Editing a nanobody against a Bacteroidota phage protein

The target was a phage protein from Bacteroidota, or possibly one domain of it. Its site combined a leucine-bearing strand with acidic residues on the surrounding strands, helices and loops.

Target sequence: MPQILTQKEVTDLLGSKVGRRRKAIFFGKEIESLKKGEGLLITHKEWKDTTKLKTKPSTYYYNKYNKDSKNKILSIASVVDDYLLTKMV

Starting nanobody: QVQLVESGGGSVQAGGSLRLSCAASGQVSSVRLFGWFRQAPGKEREGVAALRTARGSTYYADSVKGRFTVSLDNAKNTVYLQMNSLKPEDTALYYCAAMDFSIVNFLNPERYGYWGQGTQVTVSA

Here is the predicted structure of the unmutated complex.
């Protein structure tokens, strides 16, 4: 059934959905498409240009995936000119 | 999103050369991997060569190393496969494929999302 919302309810719903719960993870779609054991290659240049971060990928993805998990979700390594992101689970 | 059209297939005698072309159109700037694949009658599709667009790094199946060269002309958005010293066992339908990201195992056809129609290469003894 469709609902008719008051102006306040629309504002509250939009506020609760915007920005606070979901921040796009850099390369998140690609990472989530990986199967266990697959690795994604991102060049050092792609990382710098896409993210504009000074933070290393290992620190960034630890905070996004591994910090609160019992199991390592993503492994990050530097290989030649790339970061290799390996799906662990 | 990305369309791929192969050309340049044909018949050639063993020892001969052919150059295949793959014209890419659409959102080509998003492509991170181009691949060439082939399928002979009664066999599984196999990877032949791949090229990463970021640095032009190339990868080859052992059976074609030293004989085949993959390259990219960014100005024409065209990928080439130069095939030299052709053998009868190179006879197959050759496909161009592309992917929006680089996954290790560059010659795995299952990961490529965009495919051309194929172009036939026939090598006679």
């Amino acid at each position: 059934m469709p609902q008719i919302l008051t102006q306040k309810e629309v504002t509250d719903l939009l506020g609760s959905k915007v920005g606070r719960r979901r921040k796009a993870i850099f390369f998140g779609k690609e990472i989530e498409s990986l199967k266990k054991g697959e690795g994604l290659l991102i060049t050092h240049k792609e990382w710098k240009d896409t993210t504009k971060l000074k933070t290393k990928p290992s620190t960034y993805y630890y905070n996004k995936y591994n910090k609160d998990s019992k199991n390592k979700i993503l492994s990050i390594a530097s290989v030649v000119d790339d970061y290799l992101l390996t799906k662990m689970v | 999103q990305v369309q791929l059209v192969e050309s340049g297939g044909g018949s050639v005698q063993a020892g001969g050369s052919l150059r295949l072309s793959c014209a890419a159109s659409g959102q080509v700037s998003s492509v991170r991997l181009f691949g060439w694949f082939r399928q002979a009658p009664g066999k599984e599709r196999e990877g032949v060569a791949a090229l990463r667009t970021a640095r032009g790094s190339t990868y080859y199946a052992d059976s074609v190393k030293g004989r085949f060269t993959v390259s990219l002309d960014n100005a024409k958005n065209t990928v080439y496969l130069q095939m030299n010293s052709l053998k009868p066992e190179d006879t197959a339908l050759y496909y161009c494929a592309a992917m929006d990201f680089s996954i290790v195992n560059f010659l795995n056809p299952e990961r490529y999302g965009y495919w051309g129609q194929g172009t036939q290469v026939t090598v006679s003894a």

All structures and outcomes here were computed by a prediction model, and none was measured in a laboratory. Numbering is sequential along each chain, and residues belong to the nanobody unless marked as the target's.

At the start, the CDR3 backbone at S102 and V104 hydrogen-bonded to the backbone of target L41 and G39. Around this pairing, R32, R52, R55 and R111 formed salt bridges with target E46, D82, D81 and E38, respectively. This design was the first reference, meaning the best so far.

Round 1 tried R32G, R55G and V104I, and predicted binding was weaker. The glycines removed CDR1 and CDR2 salt bridges to target E46 and D81, a plausible cost. No reliable pose emerged to show how I104 fitted.

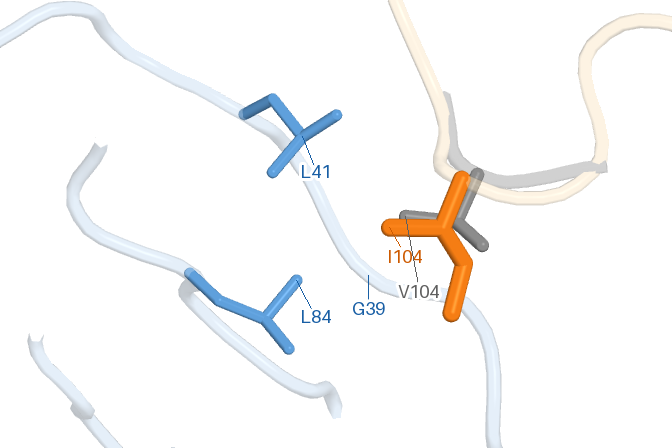
V104I near target G39, L41 and L84, with the old side chain gray, the new one orange and target residues blue. Throughout, dashed lines are the polar contacts of just the one model drawn; the description keeps to bonds found in a majority of the models.

Round 2 combined R55M, V104A and F106L and scored below the reference. Methionine lacked the charge that suited target D81, and two side chains resting on target L41 shrank. Either loss could have mattered, but the new arrangement was uncertain.

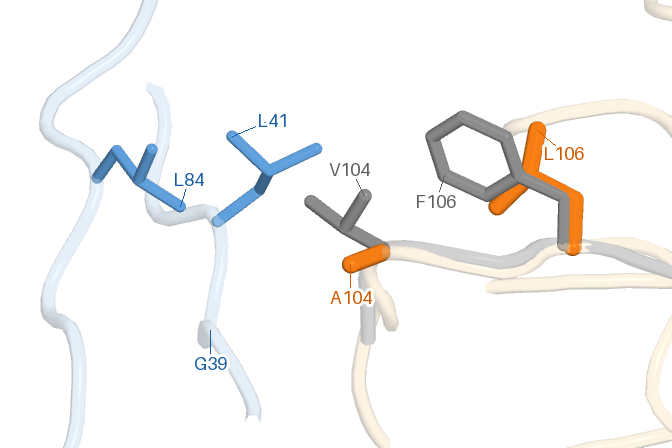
V104A and F106L near target G39, L41 and L84, laid onto the reference pose.

In round 3, R32G, F101G and S102T underperformed in silico. The glycines took away the bridge to target E46 and the ring lying against target E30 and L40, while threonine added a branch at the backbone pairing. The nanobody could not be placed confidently.

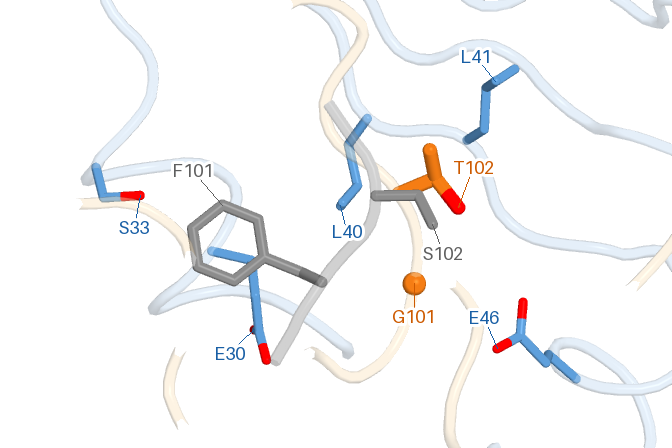
S102T and F101G near target E30, L40 and L41.

With F101E, V104I and R111Y, round 4 gave weaker predicted binding. An acid replaced the ring beside target E30, and the positive partner of target E38 disappeared. Charge mismatch was a possible cause, with no dependable pose to confirm it.

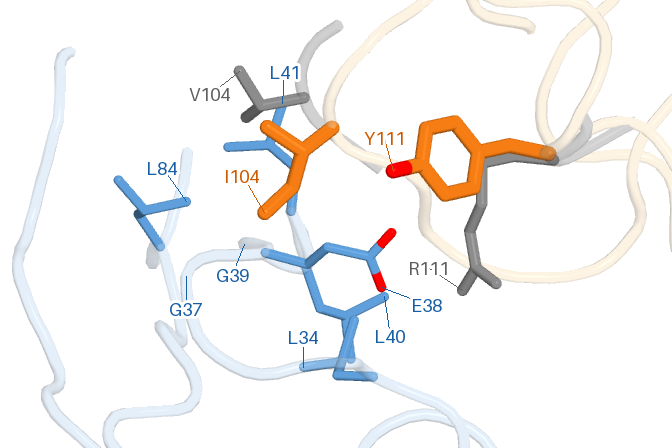
V104I and R111Y near target E38, G39 and L41, laid onto the reference pose.

Round 5 introduced R32Q, R52Y and R55W and scored below the reference. The partners of target E46, D82 and D81 all became neutral, and the pose was unresolved. Polar or aromatic groups apparently could not replace those charges together.

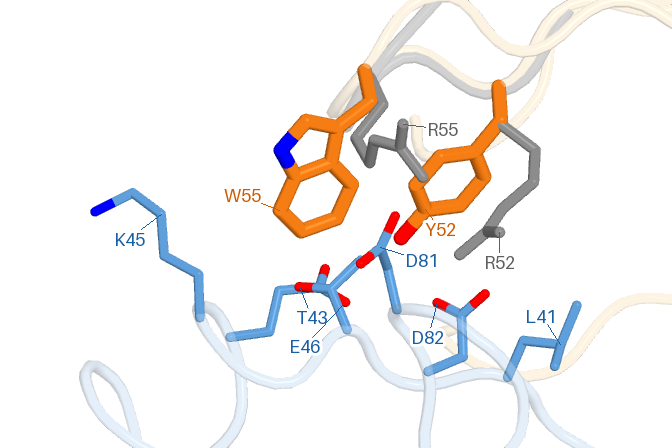
R55W and R52Y near target L41, D81 and D82, laid onto the reference pose.

Round 6 made the single edit S102A, which outperformed the reference in silico and was carried forward. The hydrogen bond to target L41 survived because it used the backbone, not serine's hydroxyl. R55 stopped packing against target D81 but kept its salt bridge. These contacts did not explain the gain.

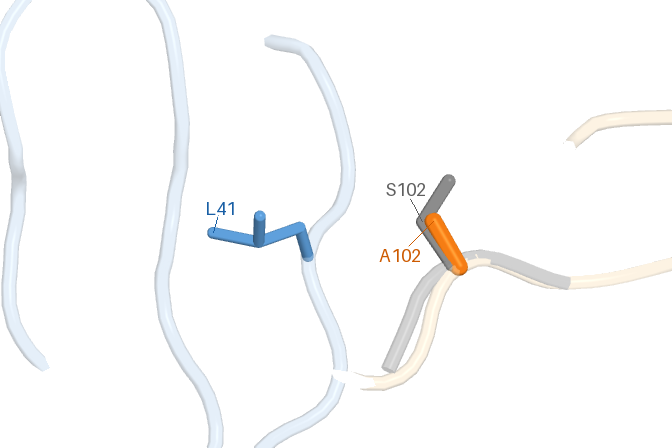
S102A beside target L41.

Round 7 tried R32K, R55D and V104I and scored level with the reference, which stayed. K32 preserved the bridge to target E46, and I104 kept valine's contacts with target G39 and L41. D55 gave up bridges to target D81 and D82 and put a negative charge near the latter. This suggested that those bridges were dispensable, unless the other edits compensated.

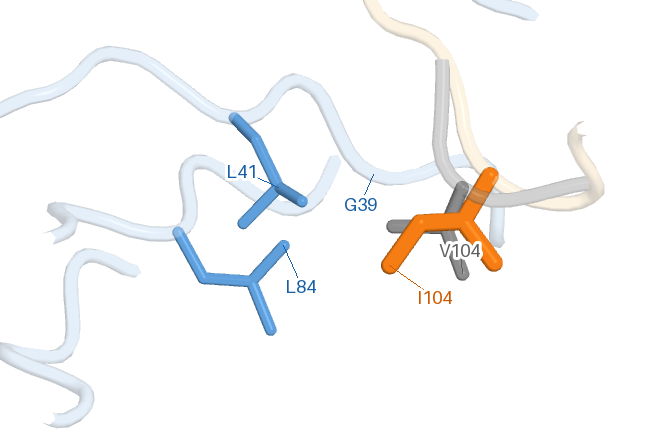
V104I near target G39, L41 and L84.

In round 8, R32Y alone made predicted binding much weaker. Tyrosine could not form arginine's salt bridge with target E46, and no trustworthy pose remained. Since lysine had been tolerated, this CDR1 position probably needed a positive charge.

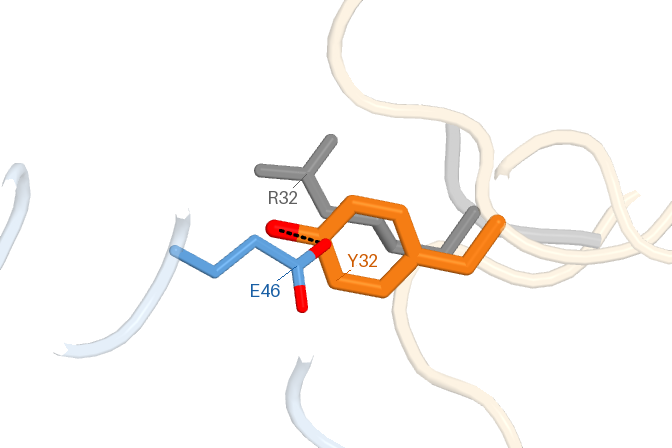
R32Y beside target E46.

Round 9 brought R52Y, R55Y and E110D, which underperformed in silico. The tyrosines removed the CDR2 charges facing target D81 and D82, whereas E110 had only grazed target K35. The arginines seemed the likelier loss, although the variant's placement was unclear.

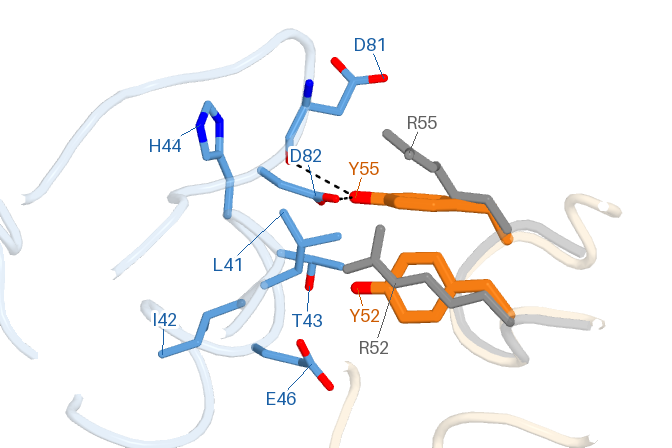
R52Y and R55Y near target L41, D81 and D82.

F106Y, in round 10, left predicted binding about unchanged and was not kept. Either ring rested on target L41, so the hydroxyl offered no evident benefit. Nearby, I103 lost its packing against target L34 and E38.

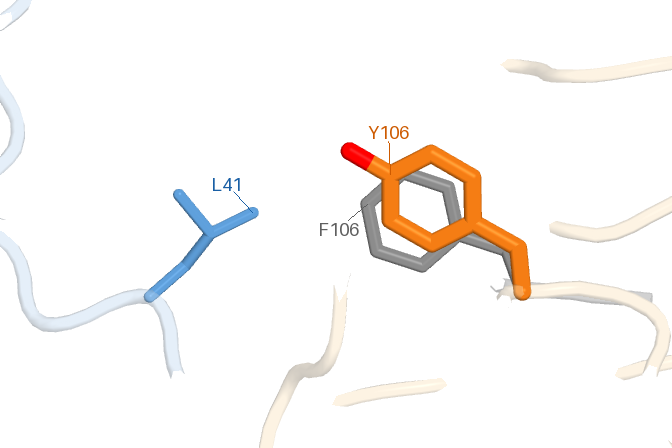
F106Y beside target L41.

Round 11 combined R32H, R52N and I103Q and scored far below the reference. The arginines bridging to target E46 and D82 were gone, and a polar amide replaced the hydrocarbon against target L34 and E38. The pose was uncertain, and the three effects could not be separated.

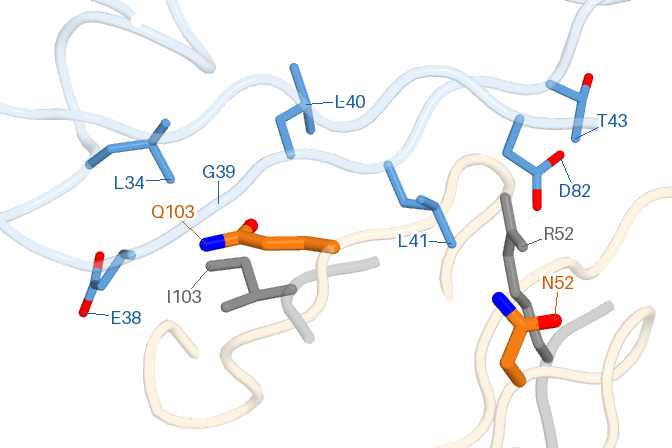
I103Q and R52N near target L34, E38, L41 and D82.

In round 12, R55A, I103L and R111Y underperformed heavily in silico. R111 had hydrogen-bonded to target S33 and bridged to target E38. Removing its charge and that of R55, while reshaping the side chain against target L34, may have been too much. No new contacts could be assigned reliably.

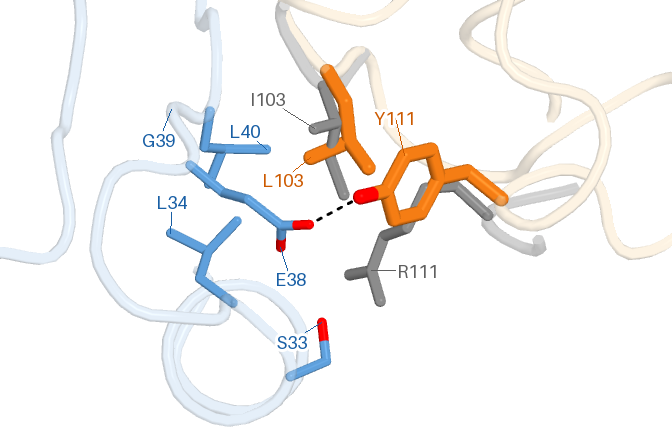
R111Y and I103L near target S33, L34 and E38.

Round 13 tried F101Y, N105P and R111H, and predicted binding was much stronger, making this the reference. Y101 kept the ring against target E30 and L40 and added a hydrogen bond to that glutamate. H111 lay against target S33 and E38, exchanging the salt bridge for a hydrogen bond. P105 only brushed target E38, where asparagine had made no steady contact, but proline may have stiffened CDR3. Target E38 also gained a hydrogen bond from N108, lost packing from I103 and had the like charge of E110 nearby. No single edit could take the credit.

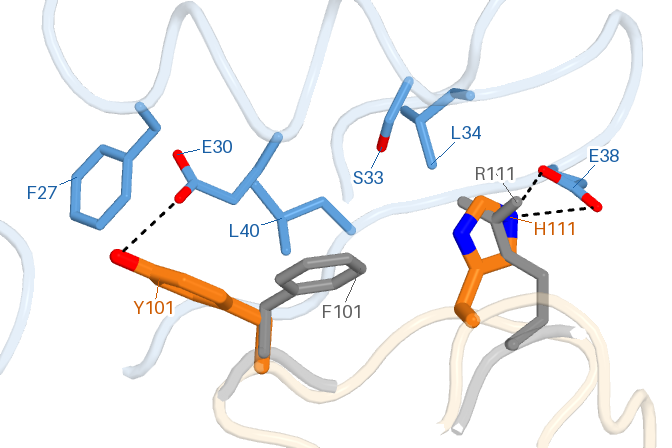
R111H and F101Y near target E30, S33, E38 and L40.

Round 14 brought R55K, I103T and F106W, which scored above the reference and were all kept. K55 retained the bridge to target D82, while T103 and W106 made only faint contact with target L34 and L41, where their predecessors had packed. Y101 moved its hydrogen bond from target E30 to target S33, and V104 lost packing against target G39. E110 no longer sat near target E38, so reduced repulsion may have helped, but the contacts gave no clear explanation.

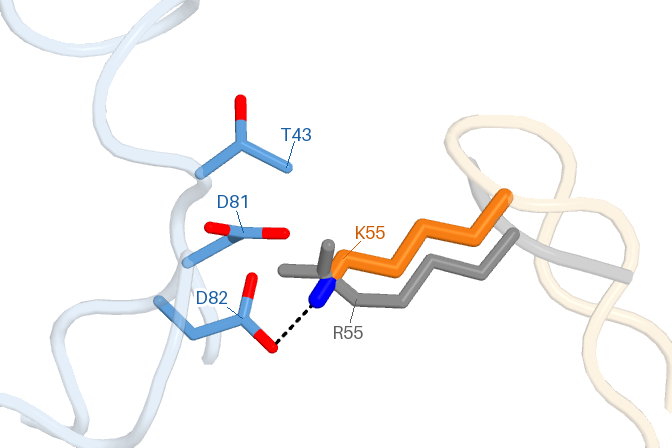
R55K near target T43, D81 and D82.

With K55G, P105N and H111Y, round 15 gave much weaker predicted binding. It removed the bridge to target D82, proline's constraint and the histidine bonded to target E38, leaving no convincing pose. Every variant carrying Y111 had fared poorly, though always alongside other edits.

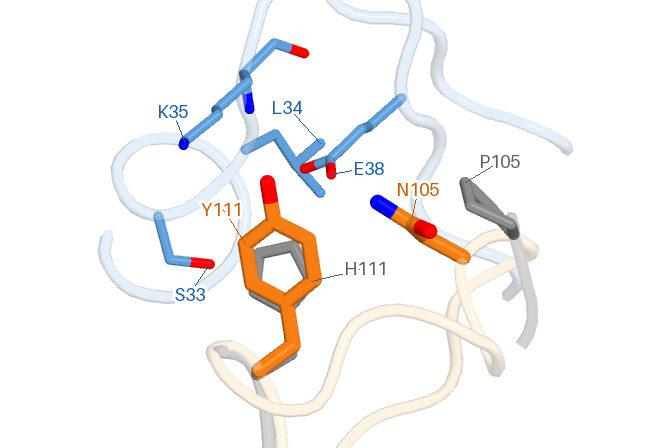
H111Y and P105N near target S33, K35 and E38, laid onto the reference pose.

Round 16 combined A102S, L107F and H111R and scored far below the reference. S102 kept the backbone bond to target L41, and position 107 had no steady contact before or after. R111 bridged to target E38 and hydrogen-bonded to target S33, which lost its bond from Y101. Undoing S102A probably contributed, but the contacts did not account for so large a drop.

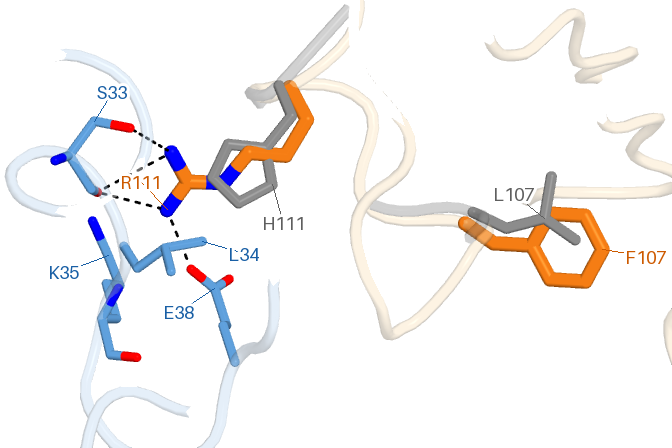
H111R and L107F near target S33, L34 and E38.

The best design came from round 14 and carried R55K, F101Y, S102A, I103T, N105P, F106W and R111H. It scored far above the start, with a moderately confident predicted interface.

Final nanobody: QVQLVESGGGSVQAGGSLRLSCAASGQVSSVRLFGWFRQAPGKEREGVAALRTAKGSTYYADSVKGRFTVSLDNAKNTVYLQMNSLKPEDTALYYCAAMDYATVPWLNPEHYGYWGQGTQVTVSA

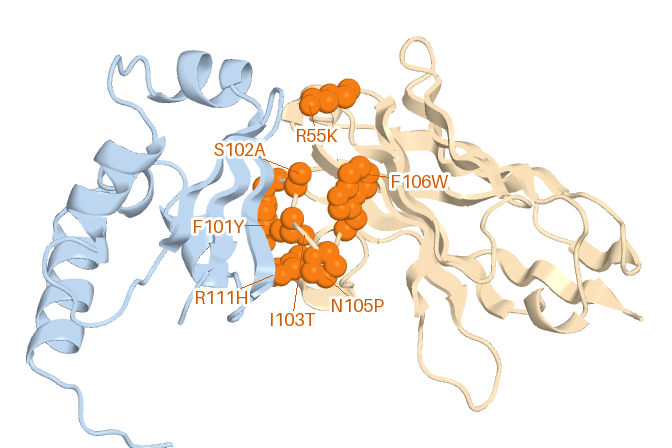
The whole final complex, with the target pale blue, the nanobody pale orange and side chains that differ from the start as orange spheres.

The predictions favored a CDR3 whose backbone paired with target L41 and G39, using alanine at 102 and a branched hydrophobic residue at 104. The best combination placed Y101 against target E30, S33 and L40, proline at 105, and hydrogen-bonding N108 and H111 at target E38. Close packing at 103 and 106 appeared less important.

Around that core, the predictions favored complementary charges: a positive side chain at 32 for target E46, R52 and the seemingly more tolerant position 55 for target D82, and E110 for target K35. They argued against tyrosine at 32, serine at 102 and neutralizing several positive residues together. Less certainly, they also disfavored tyrosine at 111 and losing the ring at 101.